Nanobody substitutions against a molybdopterin synthase subunit

The target is the molybdopterin synthase sulfur carrier subunit from Cyanobacteriota.

Target sequence: MSNSSITITVKLFAAFSEAYGVSELTLELPPETPVSEVLERSIAQYPQLEQWRDRTRFGVNLEFVSPDTILTDGDEVVLIPPVSGG

Starting nanobody, numbered sequentially along the chain: EVQLVESGGGVVQPGRSLRLSCAASGFALSNSGLHWVRQAPGKGLEWIGNIYISGYTSYNPSLKSLVTISRDDSTNTLYLQMNSLRAEDTAIYYCAKEEPEADGNIIRYYPGYWGKGTLVTVSS

This is the structural model for those sequences.
Amino acid sequence: MSNSSITITVKLFAAFSEAYGVSELTLELPPETPVSEVLERSIAQYPQLEQWRDRTRFGVNLEFVSPDTILTDGDEVVLIPPVSGG
Amino acid sequence: EVQLVESGGGVVQPGRSLRLSCAASGFALSNSGLHWVRQAPGKGLEWIGNIYISGYTSYNPSLKSLVTISRDDSTNTLYLQMNSLRAEDTAIYYCAKEEPEADGNIIRYYPGYWGKGTLVTVSS
């Protein structure tokens, strides 16, 4: 098998941190993974998060980015849900 | 239960093209990372490529010009298109589904479910 995986850090807030039970994850992902894949894998594991799919913004290394932005090893990802009254 | 069934293998002549299928059941293909992997006789596993949940693909650089991965969500089927086949492409071809494995706040994605494979023999 190829050894070309990347390792990234994900900061979790609100419904995301509640679903995972932690405020930060480390993910090992295939190379050339787009940032939107982090959200999609979260929804696949915790389907209740689907309601946030179209309303979540992505941050990579303190910058807002498009969903197709390719991650590199060591990147820090933030899934930024909308502010809501809870 | 998760199942993956590859098909479309067989004997083909060098230079020809072949499309393999992987029929999935027990999960929606669009909810998981999926891989194609092959094993030639007497060799280790060779990763061919993957399709992300988001629909983007990534490929082994040595095979990138020869293969294309796609999926059809309506039939829950993953495909591998292979072109310009060579004798060294003779192998058992597997599709595999990623599974998350958590260790505290570290999540690793591993191919946890595999099909039985389909044999491709490239022979004149």

All structures and effects on binding described here are computed predictions, not laboratory measurements.

1. What does Tyr56→His in the binder's CDR2 do? It is predicted to impair binding, so the starting design remains the reference, the design each round builds on. Tyr56 rests against the target's Pro34 and Asp68. The smaller ring may offer too little support in this background, though the variant cannot be placed reliably.

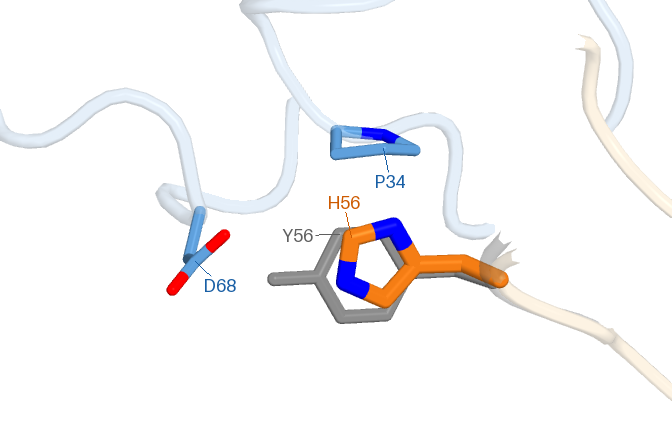
Tyr56→His beside target Pro34 and Asp68, with the old side chain gray, the new one orange and target residues blue. In every panel, a dashed line is a polar contact in that particular model; only those that persist from model to model count as bonds in the text.

2. How do Asn50→Ser in CDR2 and Asn105→Asp in CDR3 fare together? The modelled interface deteriorates, and both are dropped. Asn50 only grazes target Pro30, while Asn105 lies against target Val22, Glu24 and Leu25. Aspartate might be repelled by Glu24, but the pose is uncertain and neither substitution is isolated.

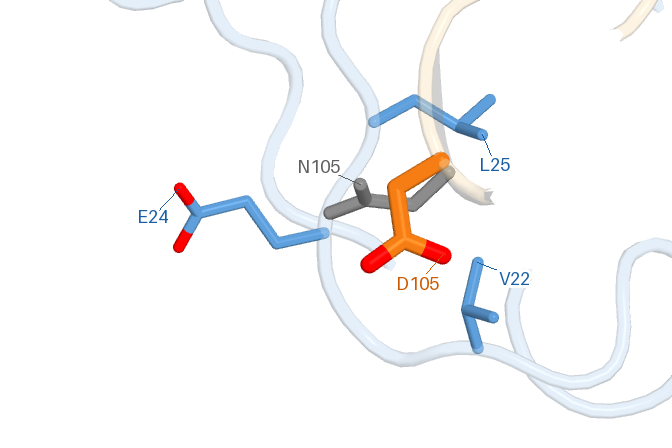
Asn105→Asp with target Val22, Glu24 and Leu25.

3. What follows from Tyr109→Lys in CDR3? It is computed to be strongly unfavorable and is discarded. Tyr109 sits against the target's Leu29 and Arg41, and the variant has no dependable pose. Lysine plausibly gives up broad ring packing while bringing positive charge near that arginine.

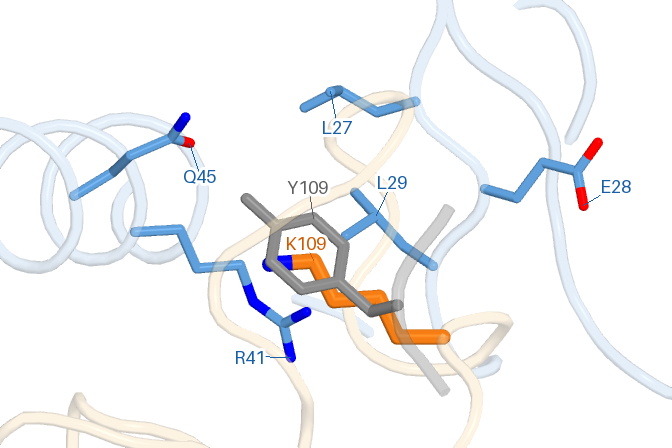
Tyr109→Lys laid onto the earlier pose, near target Leu29 and Arg41.

4. And Tyr52→Asp in CDR2? The modelled interface deteriorates sharply, so the reference stands. Tyr52 covers the target's Pro30, Glu32, Thr33, Pro34 and Glu37 and hydrogen-bonds to that loop's backbone. No clear pose emerges for aspartate, which is probably too small to cover this patch and unwelcome between its glutamates.

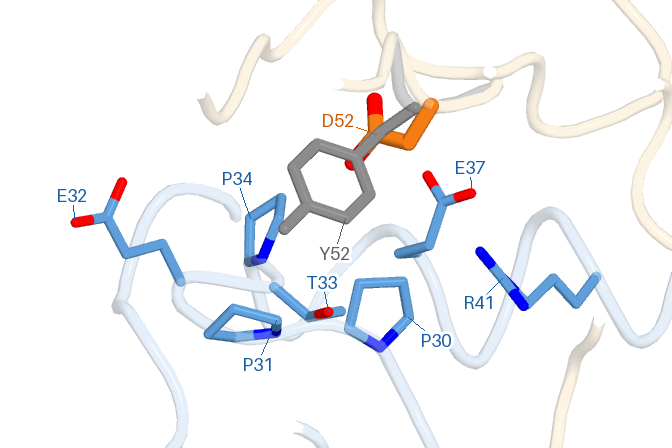
Tyr52→Asp laid onto the earlier pose, near target Pro30 through Pro34 and Glu37.

5. Does Pro111→Leu in CDR3 make a difference? It is predicted to improve binding, and this design becomes the reference. Proline merely brushes target Met1, and leucine makes no lasting contact, so the contacts do not explain the gain. Releasing proline's backbone constraint is one possibility.

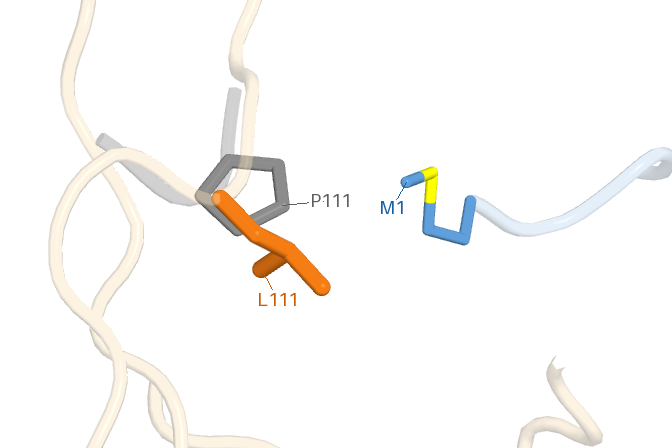
Pro111→Leu with target Met1.

6. What about Leu111→Trp at the same position? This is computed to be unfavorable, and leucine stays. Neither side chain touches the target consistently, leaving the cause unclear; the bulky indole may be harder for the binder's own loop to accommodate.

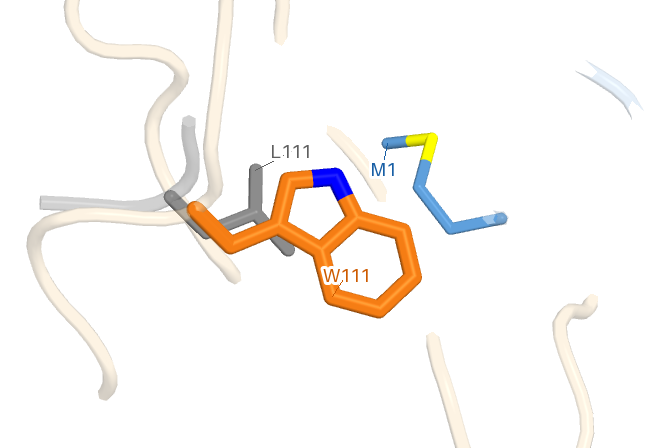
Leu111→Trp with target Met1.

7. How does CDR3 respond to Ile107→Tyr with Tyr109→Gln? The pair is predicted to impair binding severely and is set aside. Ile107 nestles against the target's Leu25 and Leu27, and Tyr109 against its Leu29 and Arg41. Changing both may disrupt a largely hydrophobic patch, but the variant's placement is unreliable and the effects cannot be separated.

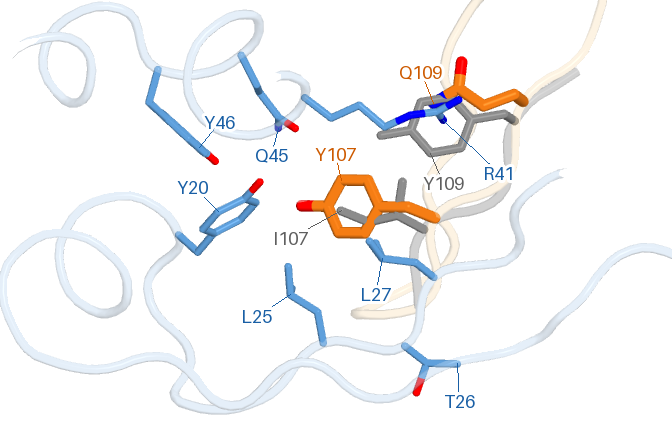
Ile107→Tyr and Tyr109→Gln near target Leu25, Leu27 and Arg41.

8. What happens with Ile107→Glu alone? The modelled interface deteriorates, so isoleucine is retained. Glutamate keeps the contacts with target Leu25 and Leu27 and the backbone hydrogen bonds to Thr26 and Glu28, adding a hydrogen bond to Gln45. However, binder Arg108 loses its salt bridge to target Glu28, and binder Tyr109 shifts from target Arg41 toward Glu28 and Pro30. A charge among leucines, together with these shifts, likely outweighs the added bond.

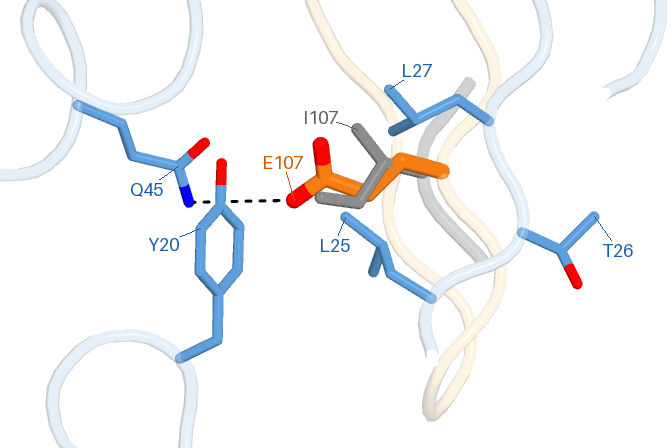
Ile107→Glu near target Leu25, Leu27 and Gln45.

9. What does Ser58→Ala in CDR2 change? Predicted binding is about the same, and the reference keeps serine. Its hydrogen bond to target Glu32 disappears, leaving alanine in faint contact with target Pro31 and Glu32. That bond seems to contribute little, perhaps because water can replace it.

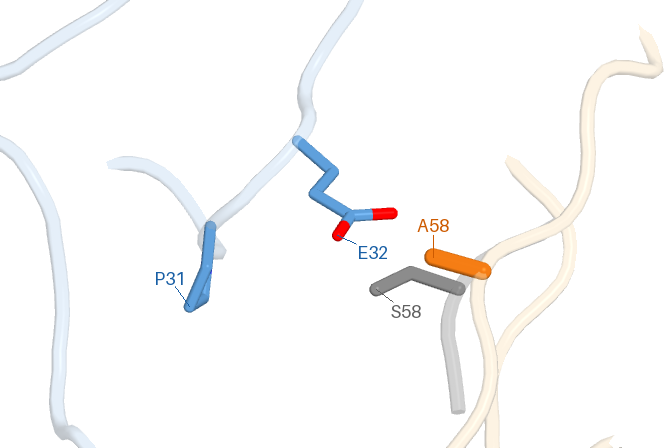
Ser58→Ala with target Pro31 and Glu32.

10. How does Asn105→Trp in CDR3 turn out? It is computed to be unfavorable and is not kept. Backbone pairing with target Thr26 survives, but tryptophan leans on target Val22 instead of Leu25 and loses asparagine's hydrogen bond to the Glu24 backbone. A compact amide appears better suited to this strand edge.

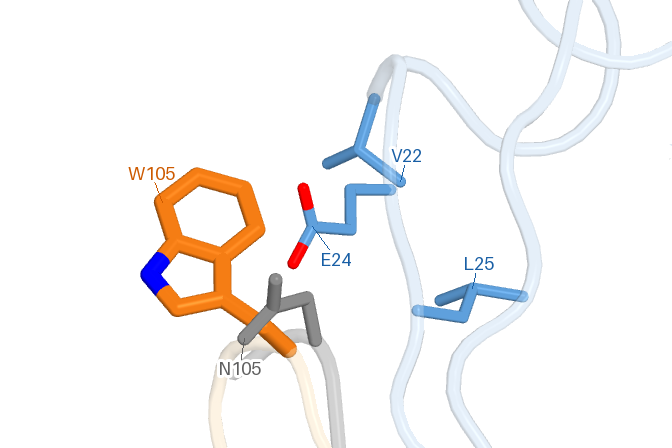
Asn105→Trp with target Val22, Glu24 and Leu25.

11. What if Tyr52→Trp in CDR2 accompanies Ile107→Leu in CDR3? Together they are predicted to impair binding, leaving the reference unchanged. Tyr52 fits the target's Pro30 to Pro34 loop, and Ile107 its Leu25 and Leu27. Both substitutions preserve chemical class while altering shape, so shape may matter, though the pose is unresolved and either could be responsible.

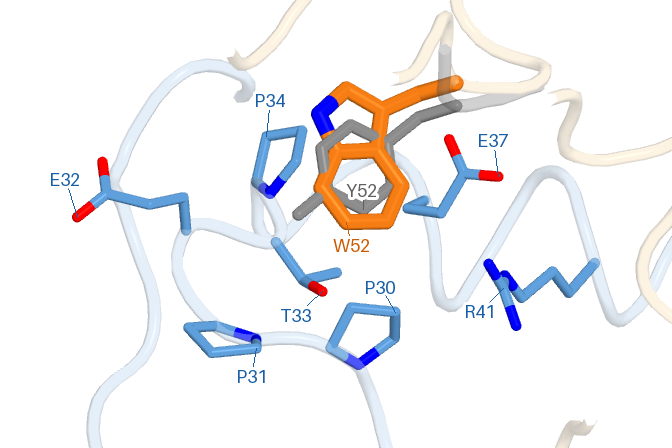
Tyr52→Trp near target Pro30 through Pro34 and Glu37.

12. Where does Arg108→Thr in CDR3 lead? The modelled interface deteriorates, and arginine stays. Threonine still touches target Glu28 but cannot form arginine's salt bridge, and binder Asn105 loses its packing against target Leu25. The charge pair probably helps hold CDR3 along the target strand.

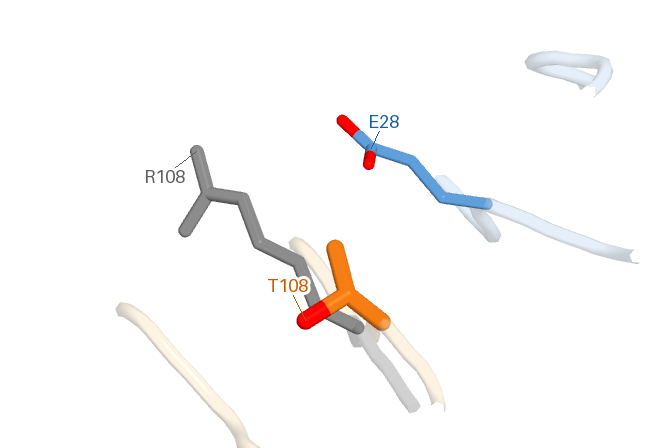
Arg108→Thr with target Glu28.

13. What comes of combining Tyr52→Phe and Tyr56→His in CDR2? The pair is computed to be strongly favorable and enters the reference. Phe52 covers the same target residues as tyrosine, without the hydrogen bonds to Pro31 and Thr33. His56 stays against target Pro34 and hydrogen-bonds to Asp68, while binder Ser58 gains packing against target Glu32. The ring at 52 thus seems more important than its hydroxyl. Tyr56→His alone is unfavorable in round 1, but the background differs and Phe52 is never tested alone, so the gain belongs to the pair.

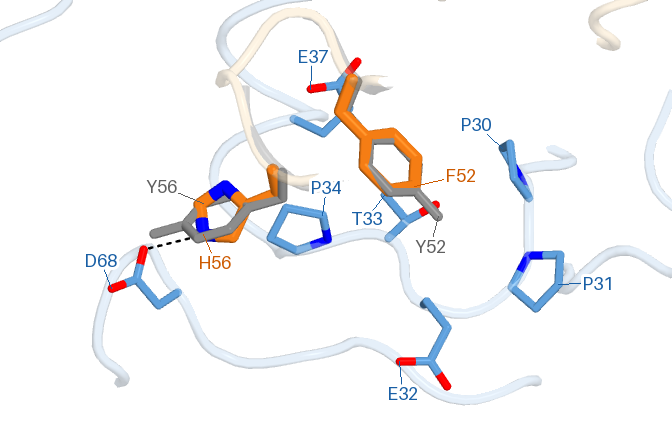
Tyr52→Phe and Tyr56→His near target Pro30 through Pro34, Glu37 and Asp68.

14. What is the effect of Tyr109→Gly in CDR3? It is predicted to impair binding, so tyrosine remains. Packing against target Leu29 and Arg41 vanishes, and glycine only skims target Glu28. Since no charge is introduced, this suggests that the ring itself is valuable.

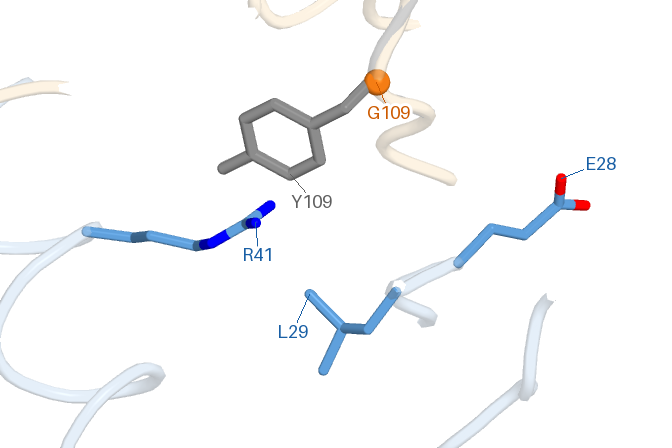
Tyr109→Gly with target Glu28, Leu29 and Arg41.

15. Does Ile106→Thr in CDR3 matter? The modelled interface holds about level, and the reference keeps isoleucine. Both side chains lie against target Thr26. Both also branch close to the backbone, which suits an extended strand and may count for more here than hydrophobicity.

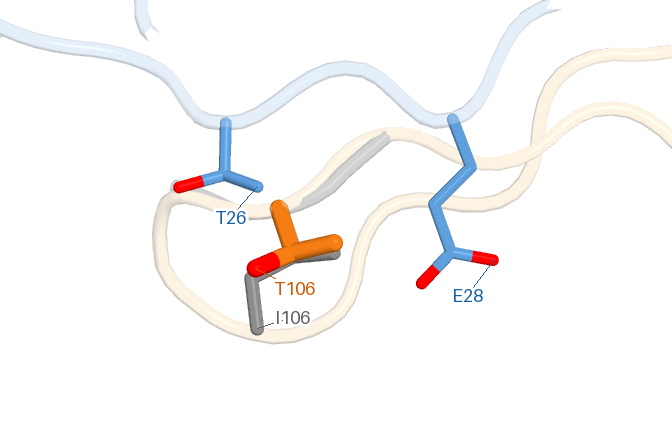
Ile106→Thr with target Thr26 and Glu28.

16. How about Leu111→Asn in CDR3? It is computed to be roughly neutral and is not adopted. In the current reference leucine touches target Met1, whereas asparagine finds no stable partner on the target. The Met1 contact therefore looks dispensable.

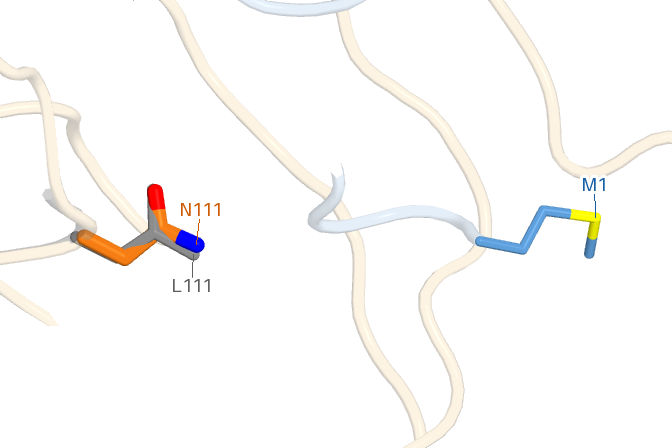
Leu111→Asn with target Met1.

17. What does Ser54→His do in CDR2? The modelled interface deteriorates, and the substitution is dropped. Like serine, histidine hydrogen-bonds to target Glu37 through both backbone and side chain, and it adds contact with target Pro34. Binder His56 loses its hydrogen bond to target Asp68, though that need not be the cause; the larger ring may simply fit awkwardly.

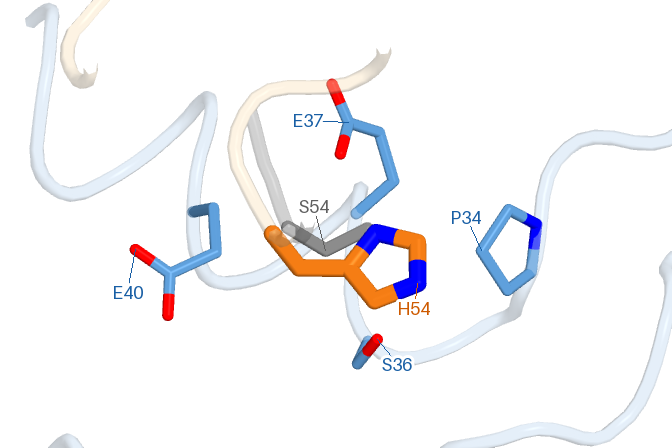
Ser54→His with target Pro34, Ser36, Glu37 and Glu40.

18. And what does Ser54→Val do? It is predicted to improve binding and joins the reference. Valine keeps the backbone hydrogen bond to target Glu37 and trades the side-chain one for packing against Ser36 and Glu40 on the target helix. Binder His56 again loses its bond to target Asp68, so that loss cannot distinguish the two variants. Compact packing on the helix is the likelier difference.

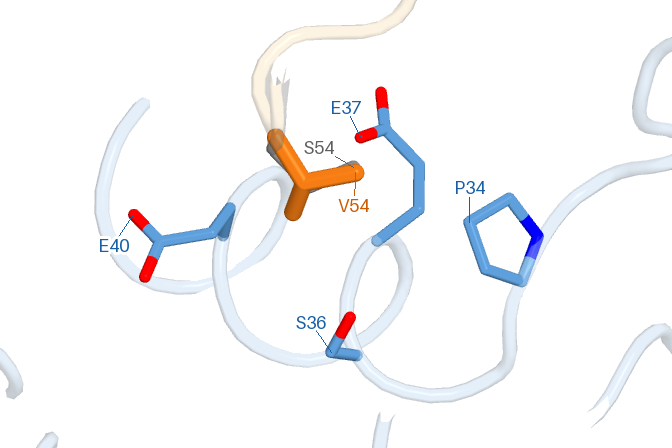
Ser54→Val with target Pro34, Ser36, Glu37 and Glu40.

The best design carries Tyr52→Phe, Ser54→Val, Tyr56→His and Pro111→Leu. It is computed to be far more favorable than the start, with a confidently modelled interface.

Final sequence: EVQLVESGGGVVQPGRSLRLSCAASGFALSNSGLHWVRQAPGKGLEWIGNIFIVGHTSYNPSLKSLVTISRDDSTNTLYLQMNSLRAEDTAIYYCAKEEPEADGNIIRYYLGYWGKGTLVTVSS

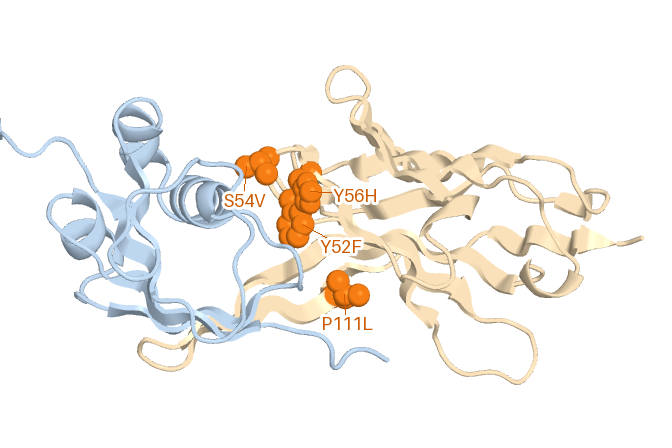
The final complex, with the target pale blue, the binder pale orange and side chains that differ from the start as orange spheres.

The predictions favor a binder that grips this target with both CDR2 and CDR3. In CDR2, they favor a six-membered aromatic ring at 52 over the target's Pro30 to Pro34 loop, best as phenylalanine paired with His56. Beside it, compact Val54 and the unvaried Ile53 meet the target helix, with their backbones bonded to its Glu37.

In CDR3, they favor backbone pairing with target Thr26 and Glu28, supported by an amide at 105, isoleucine at 107 against the target's leucines, arginine at 108 opposite its Glu28, and tyrosine at 109 against its Leu29 and Arg41. The binder tolerates alanine at 58, threonine at 106 and asparagine at 111. The predictions argue against charge at 52, 107 or 109, against stripping away the ring at 109 or the charge at 108, and against bulky rings at 54, 105 or 111.